Researcher: The target is a ubiquinol-cytochrome c chaperone domain-containing protein from unclassified Alphaproteobacteria.

Target sequence: MFAFLSKQGRQRTKAARGLYATVMGASRNPAFFSVYNVPDTVEGRFEVLAMHGGVLVNRLSSPEMGSEGIKLAQAFFDVMFRDLDWSLREMGIGDLGVPRRVKKMMSAFKGRAVAYDEALKSGAGDVKHALIRNMYGMAQEISSSKLDMMVSYMQECAKKLADIELADFQQGKVILPELKLPEELDKNTKEECEENGSKEAA

Starting nanobody, numbered sequentially: EVQLVESGGGVVQPGGSLRLSCVASRIDVSDFAIAWYRQTPGNQRDWLATITMFGRIYYADSVKGRFTVSRDNAKNTVYLQMNSLRPEDTALYYCRDIFSQYWGQGTLVTVSS

Folding the sequences together gives this model.
Amino acid sequence: MFAFLSKQGRQRTKAARGLYATVMGASRNPAFFSVYNVPDTVEGRFEVLAMHGGVLVNRLSSPEMGSEGIKLAQAFFDVMFRDLDWSLREMGIGDLGVPRRVKKMMSAFKGRAVAYDEALKSGAGDVKHALIRNMYGMAQEISSSKLDMMVSYMQECAKKLADIELADFQQGKVILPELKLPEELDKNTKEECEENGSKEAA
Amino acid sequence: EVQLVESGGGVVQPGGSLRLSCVASRIDVSDFAIAWYRQTPGNQRDWLATITMFGRIYYADSVKGRFTVSRDNAKNTVYLQMNSLRPEDTALYYCRDIFSQYWGQGTLVTVSS
Repeated sequence: MFAFLSKQGRQRTKAARGLYATVMGASRNPAFFSVYNVPDTVEGRFEVLAMHGGVLVNRLSSPEMGSEGIKLAQAFFDVMFRDLDWSLREMGIGDLGVPRRVKKMMSAFKGRAVAYDEALKSGAGDVKHALIRNMYGMAQEISSSKLDMMVSYMQECAKKLADIELADFQQGKVILPELKLPEELDKNTKEECEENGSKEAA
Repeated sequence: EVQLVESGGGVVQPGGSLRLSCVASRIDVSDFAIAWYRQTPGNQRDWLATITMFGRIYYADSVKGRFTVSRDNAKNTVYLQMNSLRPEDTALYYCRDIFSQYWGQGTLVTVSS
């Protein structure tokens, strides 16, 4: 499809870039890696991005969004993987391997979106299992309480996105919930700082 | 450019079944949202079903429960399985990438009394 042949296609791509910027911003929160033990590797960073992107495309592809939602989900997918292709090349990854790696990541993203959608419809237990499988692997350890917080975060992402109308998505504007810190870390931060009982410095 | 070719149409009695094929070339069918439509002479094309690039499938109320979409990535093909066919299902059937402005030749389904 030639975007320059369609005014609607150019507007859709612009919206998709805005949505992608928000998804990428949320995915770059260092707490996913430092607090919630997602491996801080190219693969682990992709899994966090795929989780956020998956929840978004699942909402856009829902029946109430109609065909325009599906088109926007496709545009988001295209923006995301164009950016990932560019990012791999910027990291100095051998150029001959980039197209194959991107195609593998595209397939993985589609699988993640389906898995997270099914899990979110089933409940917290299934969300937990999907997170273990996709982000942590069978050998990776995360405490039960931190994993429950990740489950709650995913559920909150889905709920917040469910309240957003197509028109807002078409403007490229979306807000995702804040990733919460464990109470023990928040409590220690208050004691050391005295003033702000609050959040990691960004 | 996406090329999608419909096939599998034919003549069938009411209550019968047919499976239509939508074969893609030059693209990986799993990377696109593909939709099925049908048209009778002198009328607008009616949307029937869509399979997204994520594998999620949506149906028009008029065919829900009777028609099933599936995708075989190895054959680069999307299928429309039509069961419990009725005379009003007689139409020219098309598949299309949801962004395309072009229609193929379609495949004719006739449900004869």

Modeller: All structures and binding effects here are computed predictions rather than measurements.

Researcher: Does D31F/F32K in CDR1 improve binding?

Modeller: Yes, an improvement is predicted, and it becomes the running best. The starting design has no reliable pose. Now the binder's Phe31 lies against target Phe77, Lys103, Met106, Ser107 and Lys110, its backbone hydrogen-bonding to Gln74, while binder Lys32 only grazes Gln74 and Asp78. Burying a ring plausibly helps, though the changes come together.

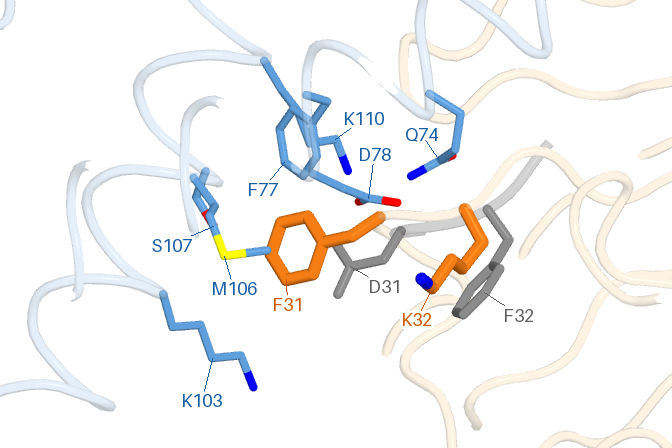
D31F/F32K near target Gln74, Phe77, Asp78 and Met106, with old side chains gray, new ones orange and target residues blue. Only one of the repeated predictions is pictured each time, with dashes for its possible hydrogen bonds; some don't hold up in repeat predictions, and the text doesn't count them.

Researcher: If I introduce F31L, does binding go down?

Modeller: Yes, it is predicted to drop. Leucine keeps target Gln74 and Phe77 but loses Lys103, Met106, Ser107 and Lys110, and binder Asp28 loses its salt bridge to Lys103. This patch seems to need the broader ring, so Phe31 stays.

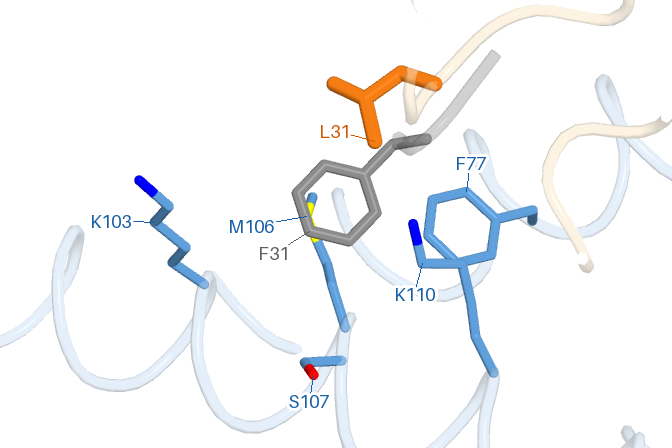
F31L beside target Phe77, Lys103, Met106, Ser107 and Lys110.

Researcher: What does M53S in CDR2 do to complex formation?

Modeller: It is predicted to disfavour it. Methionine rests against target Gln74 and Phe77. Serine still touches Phe77 and hydrogen-bonds to Gln74, but the pose shifts. Although binder Ala33 and Phe54 gain packing, Phe31 loses Gln74 and Phe77, and Ser30 loses Lys110. A larger nonpolar side chain may hold both loops in place better.

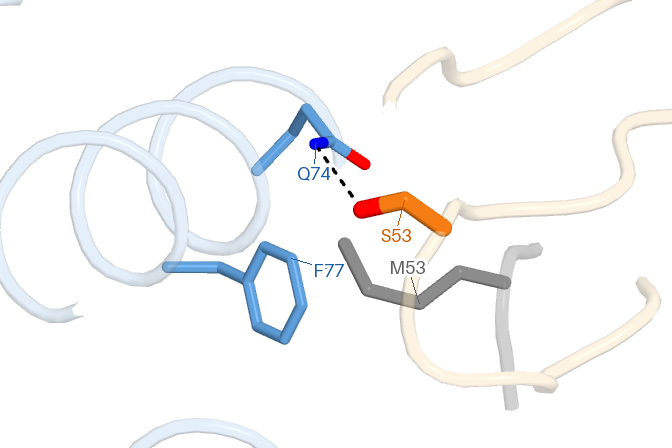
M53S beside target Gln74 and Phe77.

Researcher: How would binding shift with T52Y/M53D?

Modeller: It would likely weaken greatly, with no reliable pose left. Binder Thr52 sits against target Ile70, and Met53 against Phe77. Tyrosine may crowd the former, and aspartate brings charge to a nonpolar contact; either could be responsible.

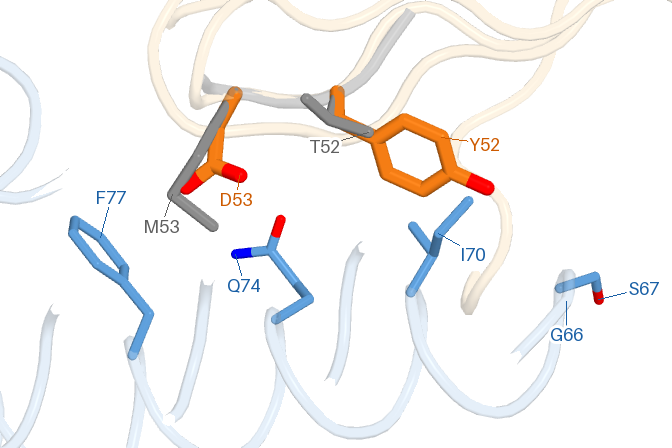
T52Y/M53D laid onto the earlier pose, near target Ile70, Gln74 and Phe77.

Researcher: Is F54G/R56W, also in CDR2, an improvement?

Modeller: No, a large regression is predicted, again without a dependable pose. Binder Phe54 nestles against target Val57, Phe109, Lys110 and Ala113, while Arg56 forms a salt bridge with Asp117, despite the like-charged Lys121 nearby. Glycine removes the nonpolar bulk and tryptophan the charge, and their effects can't be separated.

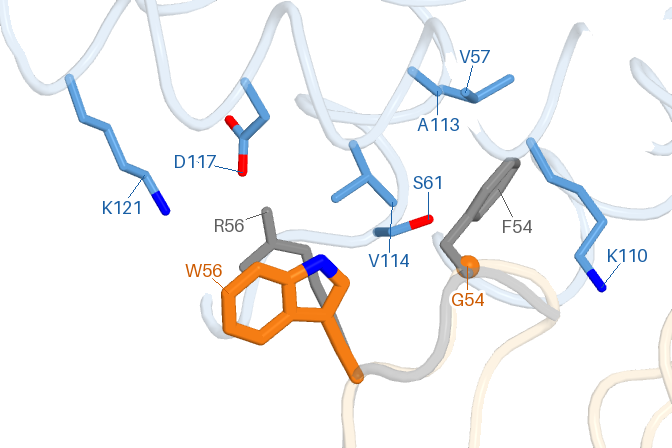
F54G/R56W laid onto the earlier pose, near target Val57, Lys110, Ala113 and Asp117.

Researcher: If I put Q101V into CDR3, does binding go down?

Modeller: No, it is predicted to hold steady. Glutamine has no lasting contact, whereas valine touches target Met1 and Phe2. That chain end may be too mobile to offer much, and the running best keeps Gln101.

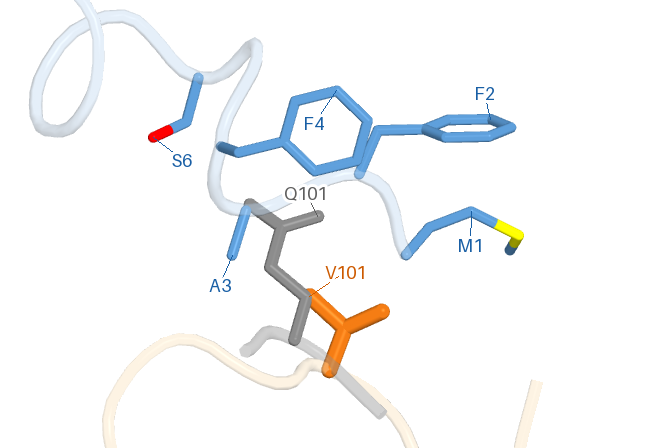
Q101V near target Met1 and Phe2.

Researcher: How does S30N in CDR1 affect complex formation?

Modeller: It is predicted to leave it about unaffected, so Ser30 stays. Both residues hydrogen-bond to target Lys110 through the backbone. Asparagine adds packing and another hydrogen bond there, which perhaps only replaces bonds to water.

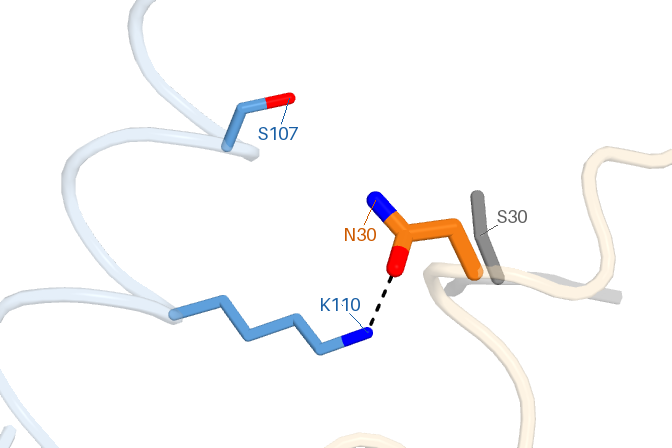
S30N beside target Ser107 and Lys110.

Researcher: How would binding shift if the binder took on M53L?

Modeller: It would probably strengthen, making this the running best. Leucine gives up methionine's contact with target Gln74 and backbone bond to Lys110, but packs against Phe77 and Lys110. Binder Lys32 also gains a salt bridge to Asp78. Leucine retains the nonpolar bulk serine lacks and is less flexible than methionine, which may seat the loops better.

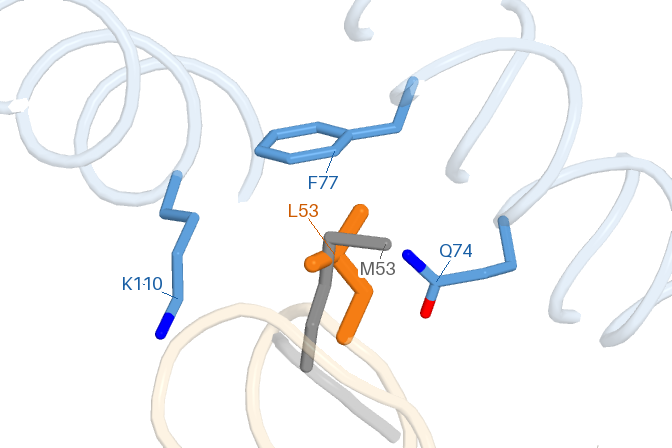
M53L beside target Gln74, Phe77 and Lys110.

Researcher: Does A33H in CDR1 represent an improvement?

Modeller: No, the prediction is much worse, and no reliable pose remains. Binder Ala33 hydrogen-bonds through its backbone to target Gln74. So close to that helix, a rigid, polar ring may be hard to accommodate.

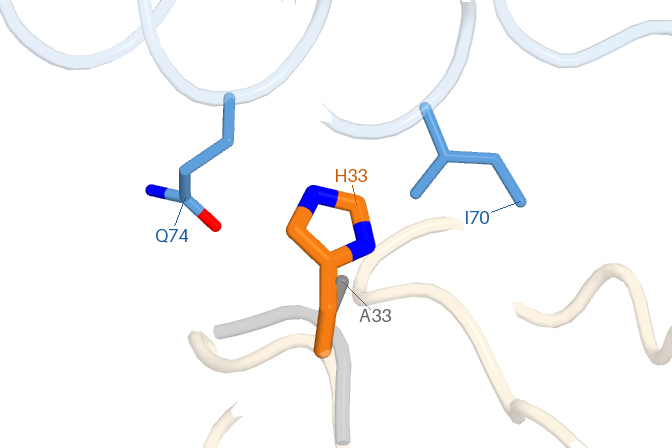
A33H near target Ile70 and Gln74.

Researcher: If I introduce Q101N, does binding go down?

Modeller: Yes, a drop is predicted. In the current running best, Gln101 reaches target Phe2, and the shorter asparagine doesn't. That is a weak explanation, since valine's contact there brought no gain.

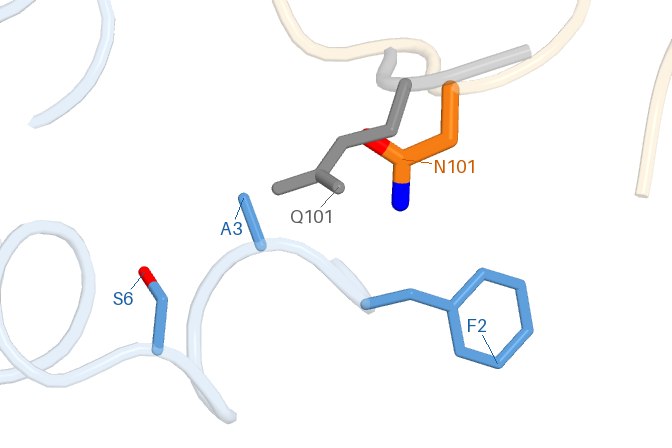
Q101N near target Phe2, Ala3 and Ser6.

Researcher: What does F54L do to complex formation?

Modeller: It is predicted to favour it strongly, giving a new running best. With Leu53 beside it, binder Phe54 only skims target Ser61, Lys110 and Val114. Leucine settles against Val57, Asn58, Lys110 and Ala113. A smaller, branched side chain apparently fits this site better than a ring.

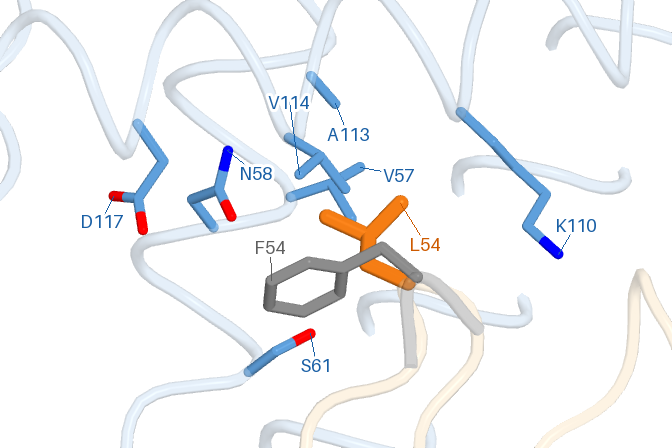
F54L among target Val57, Asn58, Lys110 and Ala113.

Researcher: How would binding shift with A33L/F99G?

Modeller: It would likely weaken. Binder Leu33 keeps the backbone bond to target Gln74 and adds packing there and on Ile70 and Lys71. But Gly99, in CDR3, loses phenylalanine's contacts with Arg12, Lys71, Gln74 and Ala75. Binder Leu53 gains contact with Lys110, while Lys32, Leu54 and Tyr58 lose Asp78, Asn58 and Pro63 respectively. The missing ring is a plausible cause, though it isn't isolated.

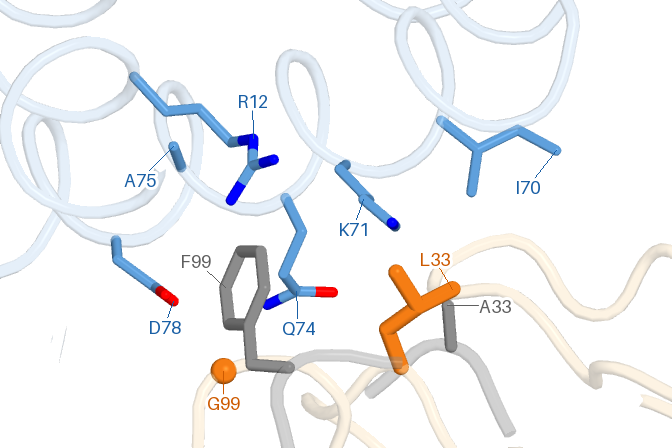
A33L/F99G near target Arg12, Ile70, Lys71, Gln74 and Ala75.

Researcher: Is R56Q/I98E an improvement?

Modeller: No, a large regression is predicted. Binder Gln56 loses the salt bridge to target Asp117 and merely brushes Asn58 and Ser61. In CDR3, Glu98 forms a salt bridge with Lys71 but gives up isoleucine's packing on Ile70, which binder Thr50 now touches. The new charge pair apparently can't repay those losses, and either change could dominate.

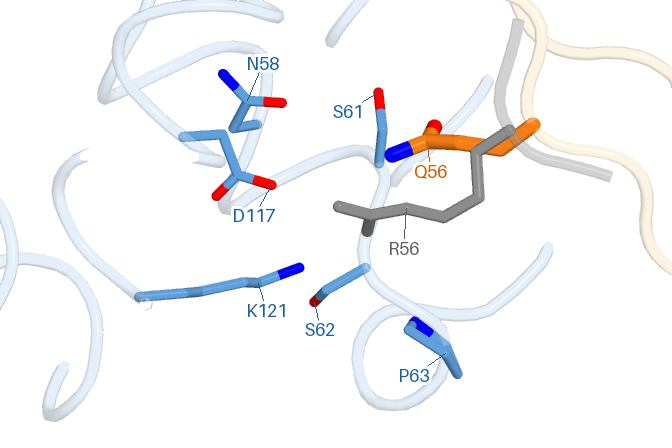
R56Q near target Asn58, Ser61, Asp117 and Lys121.

Researcher: If I introduce S100G/Q101N, does binding go down?

Modeller: No, it is predicted to stay about level, and neither change is kept. Binder position 100 has no stable contact either way, and Gln101 now only grazes target Ser6, so asparagine may have little to lose. Elsewhere, binder Lys32, Ala33 and Thr52 lose contacts and Arg96 nears the like-charged target Lys71; why that costs so little is unclear.

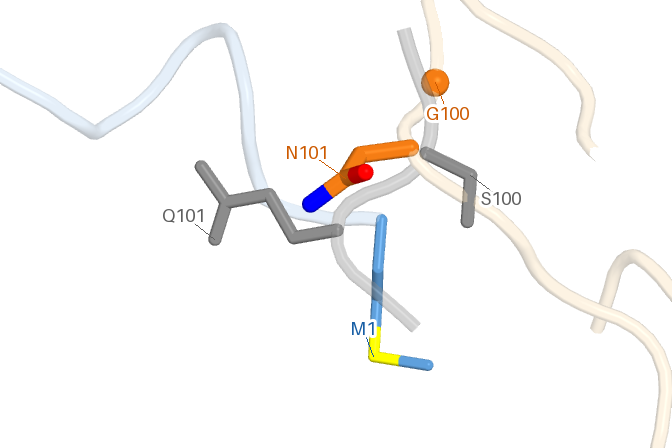
S100G/Q101N near target Met1, with the old binder laid onto the new pose.

Researcher: How does I57T in CDR2 affect complex formation?

Modeller: It is predicted to leave it essentially unaffected. Neither side chain keeps contact with the target, which probably explains the indifference, and Ile57 stays.

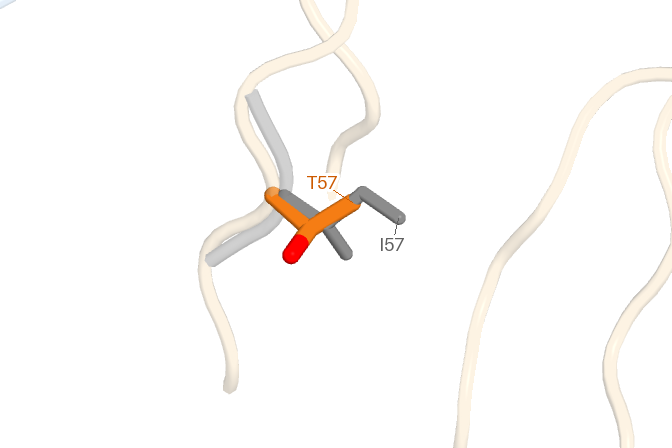
I57T, with no target residue close enough to draw.

Researcher: Which design is best overall?

Modeller: The one carrying D31F/F32K/M53L/F54L, predicted to bind far better than the start, with a confidently modelled interface.

Its sequence: EVQLVESGGGVVQPGGSLRLSCVASRIDVSFKAIAWYRQTPGNQRDWLATITLLGRIYYADSVKGRFTVSRDNAKNTVYLQMNSLRPEDTALYYCRDIFSQYWGQGTLVTVSS

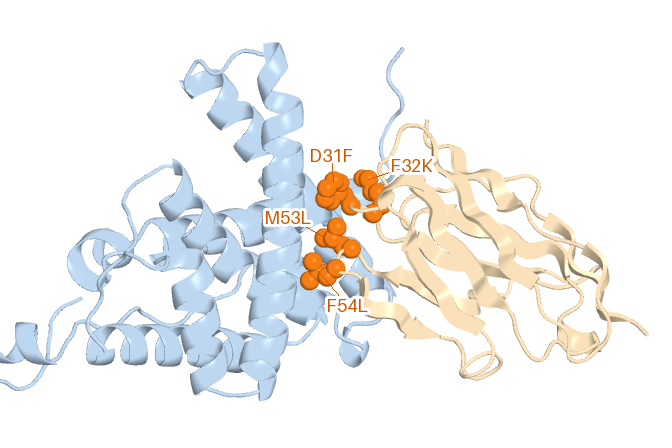
The final complex, with the target pale blue, the binder pale orange and side chains that differ from the start as orange spheres.

Researcher: What does this target want from a binder?

Modeller: The predictions favour nonpolar side chains fitted to its helices: an aromatic ring at binder position 31 spanning target Phe77 and Met106, leucine at 53 against Phe77, and leucine at 54 beside Val57 and Ala113. Binder Thr52, Tyr58 and Ile98 cover target Ile70, and Phe99 lies along Lys71 and Ala75, though none is tested alone.

Around that packing, the modelled interface pairs binder Asp28, Lys32 and Arg56 with target Lys103, Asp78 and Asp117, while the CDR1 backbone bonds to Gln74 and Lys110.

The predictions argue against leucine at 31, serine at 53 and histidine at 33 and, less certainly, against stripping the side chain from 54 or 99 or the charge from 56. Extra contacts at 30 or 101 bring no predicted gain.